# Reading an antibody interface with an MPT63-like protein

The starting design is an antibody Fv set against strands and neighbouring loops of an MPT63-like domain-containing protein from Mycobacteriaceae. All structures here are modelled, and all binding outcomes are predictions drawn from them, not measurements.

Target: MFSQIAKKTAVTATGLVAAGMLAAAPAMADPTVVGFGETEEIQSPGGAIDYTVKNLQPSGHNDGIWYSDVTAKAVSGTPTPNIADFNARAVNSSTFAVMKGNEVDGLPNGPIAQGSQSSGRLYFDVKSGTAPDSVVYRDAGGHDKVVWKR

Starting design: VH: QVQLVQSGAEVKKPGSSVKVSCKASGGSLSDFAVGWVRQAPGQGLEWVGSVIASQGMINYARKFQGRVTITADKSSNIAYMELTSLRFEDTAVYYCARHEYELDEDGFVESAGGLDVWGQGTTVTVSS VL: QSALTQPPSASGSPGQSVTISCTGTYNSFGGDQIVSWYQQHAGKVPKLMIFEDSKRPSGVPDRFSGSKSGNTASLTVSGLQAEDEADYYCSSASYFNLYFVFGGGTKLTVL

Predicted starting complex, target first:
Amino acid sequence: MFSQIAKKTAVTATGLVAAGMLAAAPAMADPTVVGFGETEEIQSPGGAIDYTVKNLQPSGHNDGIWYSDVTAKAVSGTPTPNIADFNARAVNSSTFAVMKGNEVDGLPNGPIAQGSQSSGRLYFDVKSGTAPDSVVYRDAGGHDKVVWKR
Amino acid sequence: QVQLVQSGAEVKKPGSSVKVSCKASGGSLSDFAVGWVRQAPGQGLEWVGSVIASQGMINYARKFQGRVTITADKSSNIAYMELTSLRFEDTAVYYCARHEYELDEDGFVESAGGLDVWGQGTTVTVSS
Amino acid sequence: QSALTQPPSASGSPGQSVTISCTGTYNSFGGDQIVSWYQQHAGKVPKLMIFEDSKRPSGVPDRFSGSKSGNTASLTVSGLQAEDEADYYCSSASYFNLYFVFGGGTKLTVL
């Protein structure tokens, strides 16, 4: 029984060229890119969360809605997942925010005790847009931190 | 055979808290999920929340989010449900019940079965 | 947050069949919910009658059967007996986030 998929080495979207102004502190660190089903730790207000994201797919109702499955495990503290930090993204850079709603199978939005986890679905209103191929976590400043993709 | 035995009846004042215990025997909390279901007098069944102790997985019905805490102590084989800021409408019989579950290869819960073993219920009365 | 609708009552004579319906709301979740049925006699704890939409636990008579089609699940009780008089609840579980919902219940009267 393997509860963890084979880890992919995180690939920086761009190689930083150590040239010019080495004021590295760079406003823009590349996001961590992993495959669906892989787990990434993200520092959140209240503590660290290990997120596992997979199954980005259409709803099956031909309604322009897509979803992805997410598990959030509190590694430290009692963090609260914020679903607004996620979006689905297409290769043409179209971005689809997580739909707000009271979906019975949605990711719970309450605090998670350390060592505990929550699971649920994130829903995206793609309408007739380009099919998304990734789920992206953004920090409070709107910067991409983690990308789950095929 | 798995059996679930709950703590005794409680009478509480509004604004206080209650913690109901559910001791398993004939099986380990490491092997199944525990759900909490309440039933107010003359009313139907209402799910409160559930826990899978071996996975550290917990979920709550939305109306109880922020007021309920469900825990499990694998070493003592006891699950707990604590409800805070009690109101008159929290008067109910509180049941614990178990259900089976399966995991997929990534550790996601693939299925959750029915509640096939029930505790005897714990009556919680909220009155002034 | 109740997403399951049941008729409040149903009735039948001994030996007849009665079907109790359980209808979910519009389901944007792709239909992954698993339905169970519970029987509760007055003053007693609930008893699981059907799980995984149509399976019976050991000890439940085969005159209890369950089915699901689209967003509607049904419990059929054939060969009604006096002891079948009880409240019946459907429930659905969303398996990957450990979530349950109950219907409002149906009082079955055996005439």
């Amino acid at each position: 029984m393997f509860s963890q998929i084979a880890k992919k080495t995180a690939v920086t979207a761009t190689g930083l060229v150590a040239a010019g102004m080495l004021a590295a502190a760079p406003a823009m660190a590349d996001p961590t890119v992993v495959g669906f089903g892989e787990t990434e730790e993200i520092q959140s207000p209240g503590g660290a969360i290990d997120y596992t994201v997979k199954n980005l797919q259409p709803s099956g109702h031909n309604d322009g809605i897509w979803y992805s499955d997410v598990t959030a495990k509190a590694v430290s503290g009692t963090p609260t997942p914020n679903i607004a930090d996620f979006n689905a993204r297409a290769v043409n850079s179209s971005t689809f925010a997580v739909m707000k709603g009271n979906e019975v199978d949605g990711l719970p939005n309450g605090p998670i005790a350390q060592g505990s986890q929550s699971s649920g679905r994130l829903y995206f209103d793609v309408k007739s847009g380009t099919a998304p191929d990734s789920v992206v976590y953004r920090d409070a400043g709107g910067h991409d931190k983690v990308v789950w993709k095929r | 055979q798995v059996q679930l035995v709950q703590s005794g009846a409680e009478v509480k004042k509004p604004g206080s808290s209650v913690k109901v215990s559910c001791k398993a025997s004939g099986g380990s909390l490491s092997d199944f999920a525990v759900g909490w279901v309440r039933q107010a007098p003359g009313q139907g069944l209402e799910w409160v929340g559930s826990v899978i102790a071996s996975q550290g997985m917990i979920n709550y019905a939305r109306k109880f989010q922020g007021r309920v805490t469900i825990t499990a102590d694998k070493s003592s084989n006891i699950a707990y449900m604590e409800l805070t800021s009690l109101r008159f409408e929290d008067t109910a019989v509180y049941y614990c019940a178990r259900h089976e579950y399966e995991l997929d290869e990534d550790g996601f819960v693939e299925s959750a079965g029915g509640l096939d073993v029930w505790g005897q219920g714990t009556t919680v009365t909220v009155s002034s | 947050q109740s997403a399951l609708t049941q008729p409040p009552s149903a009735s039948g004579s001994p030996g007849q069949s009665v079907t109790i319906s359980c209808t979910g709301t519009y389901n944007s979740f792709g239909g992954d919910q698993i339905v169970s049925w519970y029987q509760q006699h007055a003053g007693k704890v609930p008893k699981l009658m059907i799980f995984e939409d149509s399976k019976r636990p050991s000890g439940v008579p085969d005159r209890f059967s369950g089915s699901k089609s689209g967003n509607t699940a049904s419990l059929t009780v054939s060969g009604l007996q006096a002891e079948d008089e009880a409240d019946y609840y459907c429930s659905s579980a969303s398996y990957f986030n450990l979530y349950f919902v109950f219907g409002g219940g149906t009082k079955l009267t055996v005439l």

Numbering runs sequentially along each chain. Binder residues are marked VH or VL, and unmarked residues are the target's.

In CDR-H3, VH F108 lies across T52, K54, D69, V70 and T71, while VH D104 and VH D106 form salt bridges with K54. In CDR-H2, VH G56 pairs backbone to backbone with Q117, and VH M57 leans on that same residue. From CDR-L1, VL D32 forms a salt bridge with R121. CDR-L3 covers the V104–G106 loop and the S119–R121 strand. Each variant is built on the running best and compared with it.

## VH M57->R + VL F96->W

This pair likely makes the Fv a far looser binder. VH M57 rests on Q117 and VL F96 on G120 and R121, but the variant finds no reliable placement. Added charge or a larger ring could be responsible.

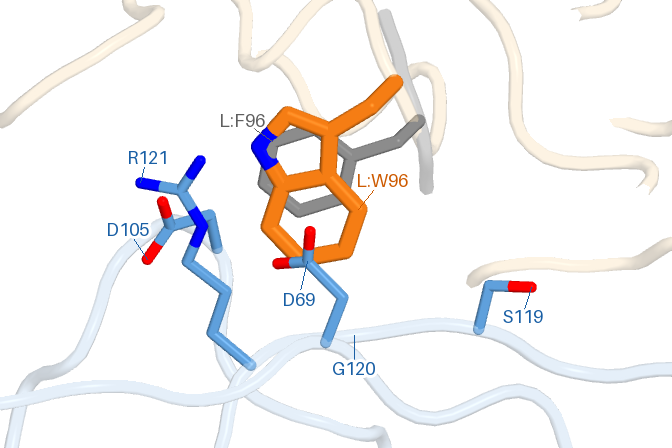
VL F96->W near target D69, D105 and S119–R121, with the old side chain gray, the new one orange and target residues blue. These views use one predicted model apiece and draw its polar contacts as dashes; only those that persist from model to model count as bonds in the text.

## VH I58->V + VL S94->L

For this variant, binding probably improves, and it becomes the running best. VH position 58 only brushes Q117 with either side chain. In CDR-L3, VL L94 sits against D105 as serine did. Leucine may bury more surface there, though neither replacement is tested alone.

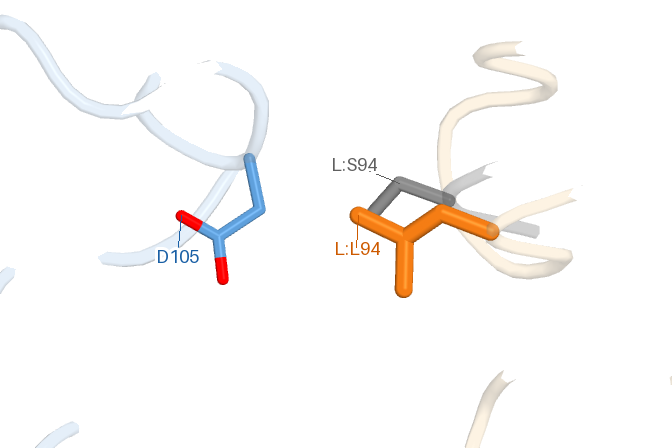
VL S94->L beside target D105.

## VH Q55->N + VL N97->L

Owing to these replacements, the modelled complex weakens greatly. VH position 55 stays marginal, near Q117. VL N97 hydrogen-bonds to the V104 backbone, which a leucine side chain cannot do, and VL L97 lies along S119–R121 instead. The pose shifts and gains other hydrogen bonds, apparently without making up the loss.

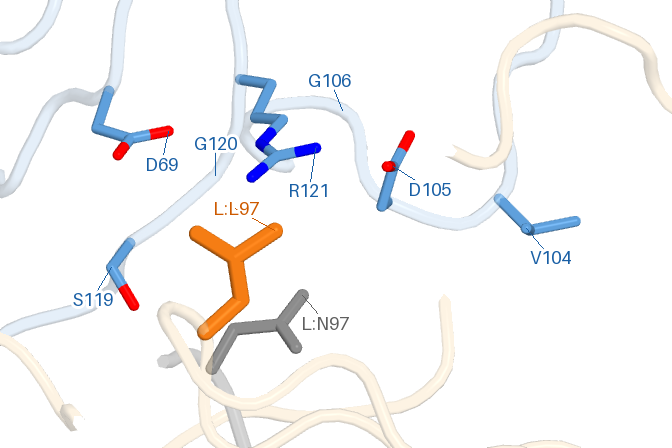
VL N97->L among target D69, V104–G106 and S119–R121.

## VH Q55->Y + VL D32->F + VL Y99->A

This set likely loosens binding. VH Y55 only grazes G115 and Q117, like the glutamine before it. VL F32 gives up the R121 salt bridge and finds no lasting partner, while VL A99 hardly reaches V104, which tyrosine covered. The pose shifts, and either loss could contribute.

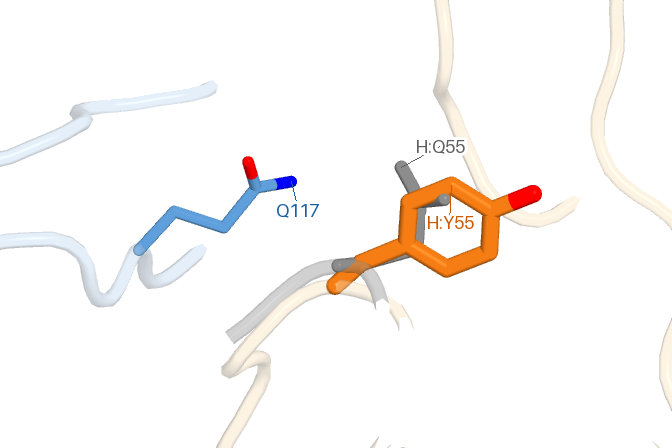
VH Q55->Y beside target Q117.

## VL Y99->F

With this replacement, binding probably deteriorates. Tyrosine sits against V104, whereas phenylalanine only skims V104 and D105. Since only the hydroxyl is removed, it may help seat the ring, although it shows no hydrogen bond to the target.

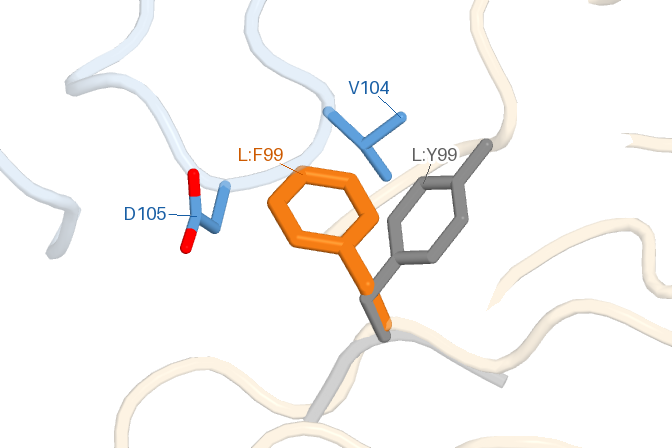
VL Y99->F near target V104 and D105.

## VH F108->R + VL N27->Y + VL D32->E

Owing to this trio, the predicted complex weakens sharply, with no dependable pose. The replacements disturb the VH F108 patch, the hydrogen bond from VL N27 to H61, and the salt bridge from VL D32 to R121. Arginine beside K54 may be repelled, but its share of the loss is unknown.

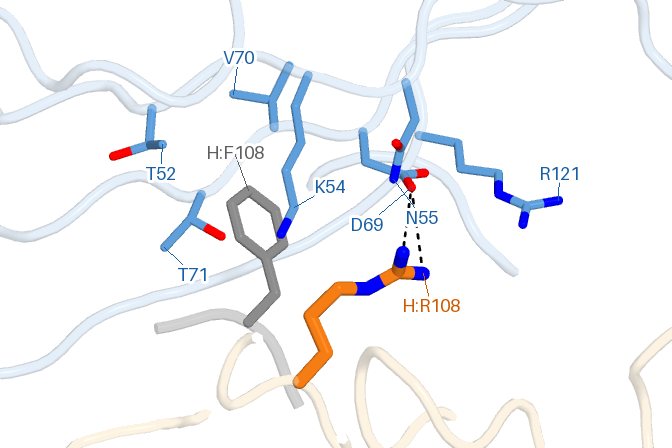
VH F108->R near target T52, K54, D69–T71 and R121.

## VH Q55->T + VH D104->W

These replacements likely make a much looser binder, and the model cannot place it with confidence. VH Q55 has only glancing contact with G115 and Q117. VH D104 forms a salt bridge with K54, which bulky, neutral tryptophan cannot reproduce.

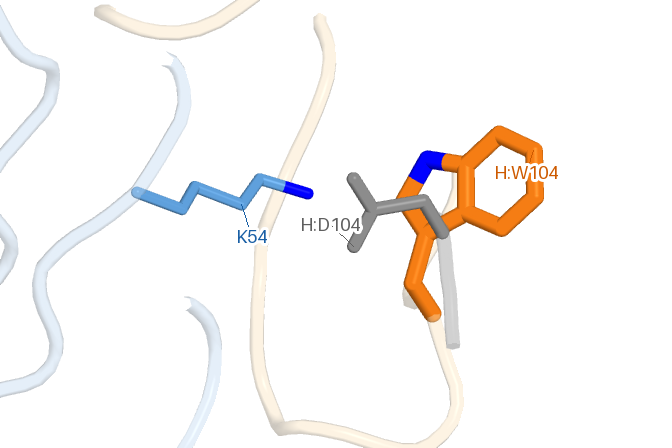
VH D104->W beside target K54, with the variant laid onto the earlier design's pose.

## VH F108->Y + VL L94->Y + VL F96->I

For this variant, binding probably declines. VH Y108 keeps the phenylalanine's contacts and adds hydrogen bonds to the backbones of T52, D69 and T71. VL Y94 reaches V104 as well as D105, and VL I96 adds D69 and S119 to G120 and R121. These richer contacts do not explain the decline.

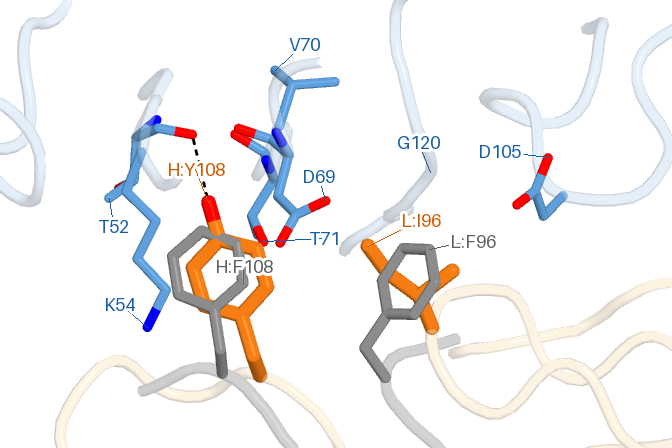
VH F108->Y + VL F96->I among target T52, K54, D69–T71, D105 and G120.

## VH Q55->T

Owing to this replacement, the modelled complex strengthens, giving a new running best. Threonine still only grazes G115 and Q117, and now K73. Nearby, VH V58 gains a backbone hydrogen bond with Q117, while VH G56 loses one to S116. The branched side chain may help CDR-H2 align with the target strand. This result also points to VH D104->W as the cause of the earlier loss when the two were combined.

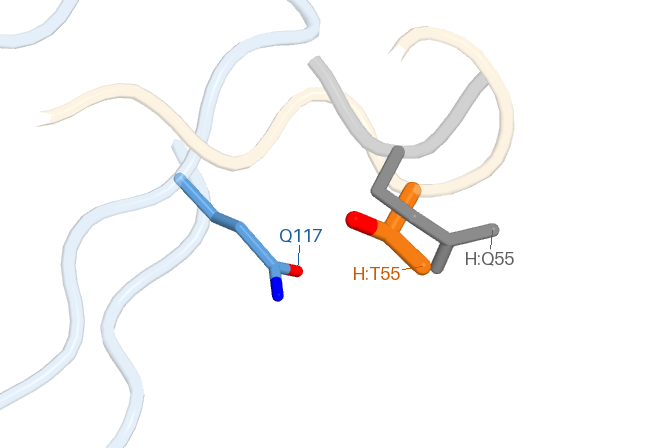
VH Q55->T beside target Q117.

## VH M57->Y + VH E105->R

This pair likely loosens binding greatly. VH Y57 adds S118 to methionine's contacts with Q117 and S119, and VH position 105 has no lasting contact before or after. The contacts leave the loss unexplained, though a positive charge between the aspartates that bind K54 could be unfavorable.

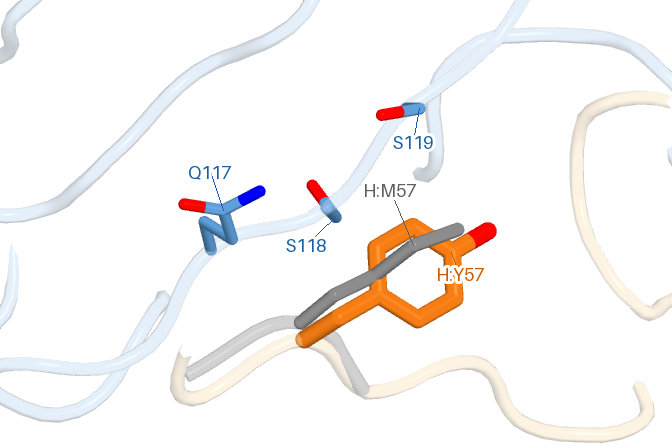
VH M57->Y along target Q117–S119.

## VH G56->K + VH M57->F + VH G107->R

Here binding probably deteriorates severely. VH K56 keeps the backbone bond with Q117 and meets G115, while VH F57 spreads across Q117–S119. VH R107 loses glycine's faint contact with Q117. Little visible contact is lost, so the cost may lie in added positive charge or in backbone shapes that glycine adopts more easily.

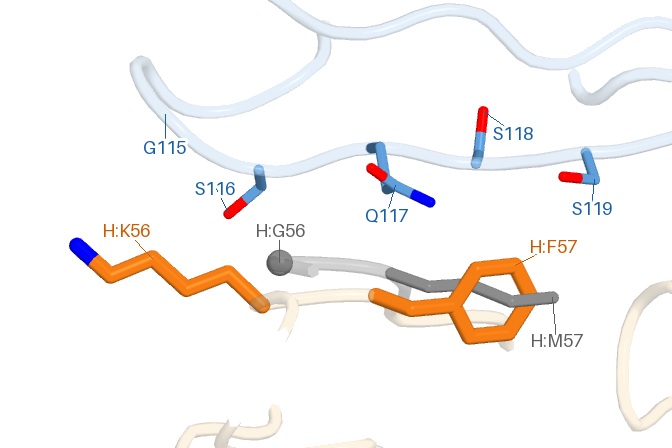
VH G56->K + VH M57->F along target G115–S119.

## VH T55->S + VH G56->R + VH F108->Y

Owing to these replacements, the predicted complex weakens greatly. VH S55 brushes only Q117. VH R56 rests on G115 and S116 but lacks glycine's backbone bond with Q117. The pose shifts, and VH Y108 retains only K54 from the broad patch. Tyrosine covered that patch in an earlier variant, so the CDR-H2 changes may be displacing it.

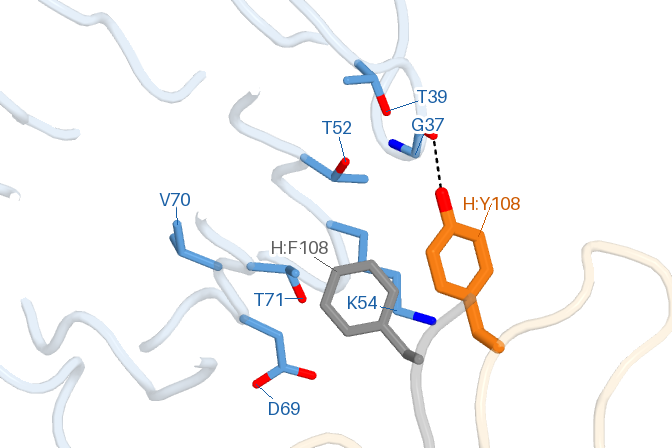
VH F108->Y near target G37, T52, K54 and D69–T71.

## VH V58->T + VH D106->N

This pair likely makes a looser binder. VH T58 preserves the backbone bond with Q117. VH N106 stays against G37 and hydrogen-bonds to its backbone, but loses both the packing and the salt bridge with K54. The missing charge is the more plausible cause.

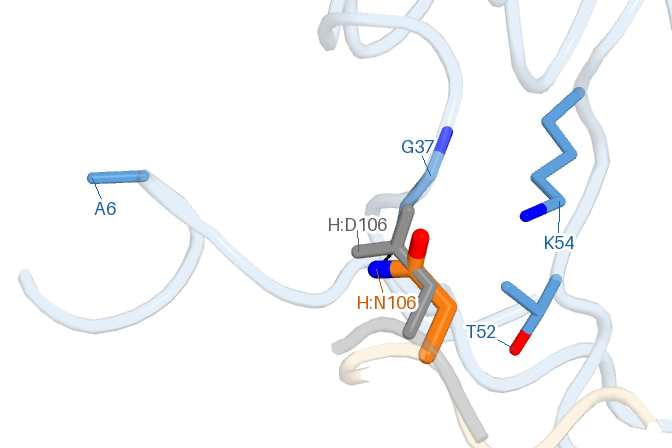
VH D106->N near target G37, T52 and K54.

## VH V58->A + VH F108->M + VL D32->T

For this variant, binding probably falls steeply, and no credible pose emerges. The replacements trim a residue whose backbone pairs with Q117, remove the ring spanning T52, K54 and D69–T71, and take away the acid facing R121. Their effects cannot be separated.

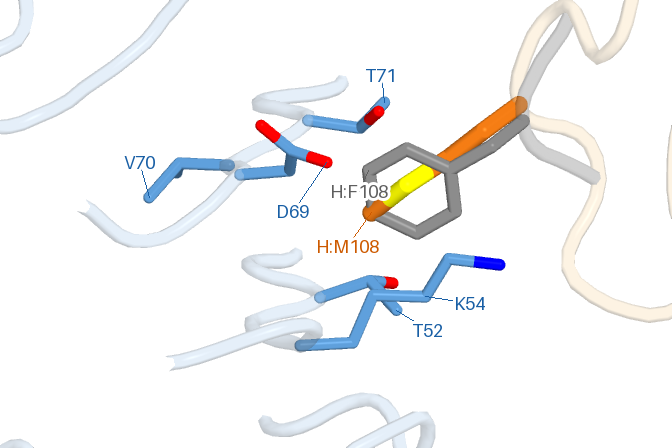
VH F108->M near target T52, K54 and D69–T71.

## VH M57->F + VH V109->I + VH E110->V

Owing to this trio, the modelled complex strengthens, and the variant becomes the running best. VH F57 lies on S118 and S119, where methionine met Q117 and S119. VH positions 109 and 110 have no lasting target contact before or after, so any effect is presumably indirect, perhaps through the shape of CDR-H3. Phenylalanine cannot take sole credit, but its presence here suggests that the glycine replacements drove its earlier poor showing.

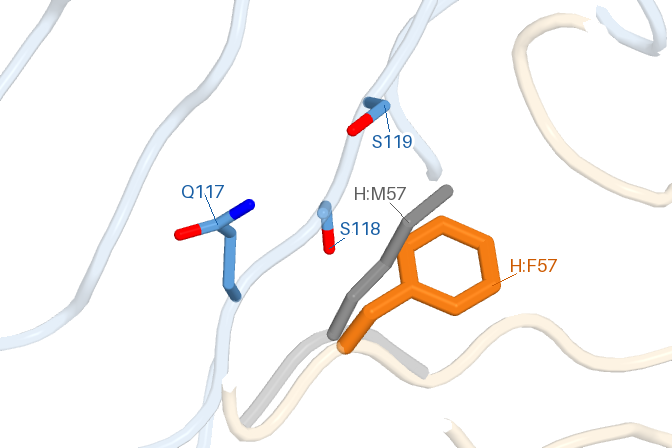
VH M57->F along target Q117–S119.

## The resulting design

The best design overall carries VH Q55->T + VH M57->F + VH I58->V + VH V109->I + VH E110->V + VL S94->L. It is predicted to bind far better than the start, with a confidently modelled interface.

Final design: VH: QVQLVQSGAEVKKPGSSVKVSCKASGGSLSDFAVGWVRQAPGQGLEWVGSVIASTGFVNYARKFQGRVTITADKSSNIAYMELTSLRFEDTAVYYCARHEYELDEDGFIVSAGGLDVWGQGTTVTVSS VL: QSALTQPPSASGSPGQSVTISCTGTYNSFGGDQIVSWYQQHAGKVPKLMIFEDSKRPSGVPDRFSGSKSGNTASLTVSGLQAEDEADYYCSSALYFNLYFVFGGGTKLTVL

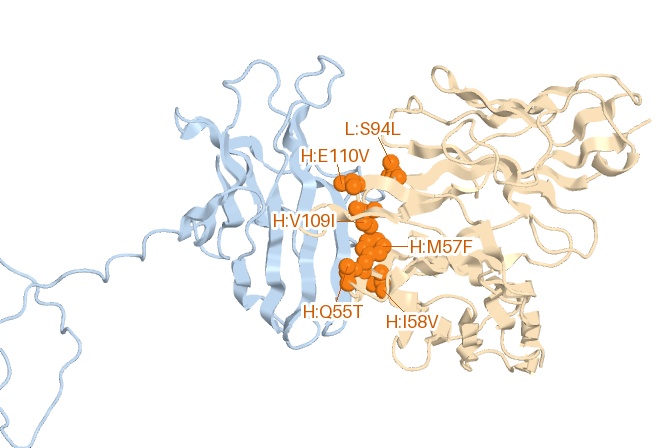
The whole final complex, with the target pale blue, the binder pale orange and side chains that differ from the start as orange spheres.

## What this target wants

The predictions favor acids facing the target's basic residues: VH D104 and VH D106 at K54, and VL D32 at R121. They also favor keeping phenylalanine at VH 108, over T52, K54 and D69–T71, and at VL 96, over G120 and R121. Most of this evidence comes from combined replacements.

Along Q117–S119, the favored CDR-H2 has threonine at VH 55, glycine at VH 56, phenylalanine at VH 57 and valine at VH 58, with the glycine and valine backbones bonding to Q117. At V104 and D105, the models favor leucine at VL 94, the hydrogen-bonding amide of VL N97, and tyrosine over phenylalanine at VL 99.

The predictions argue against removing the salt bridges, replacing the glycines at VH 56 and VH 107 with long basic side chains, or adding positive charge to CDR-H2 and CDR-H3. Every variant that did so is predicted to bind worse, even when it gained contacts.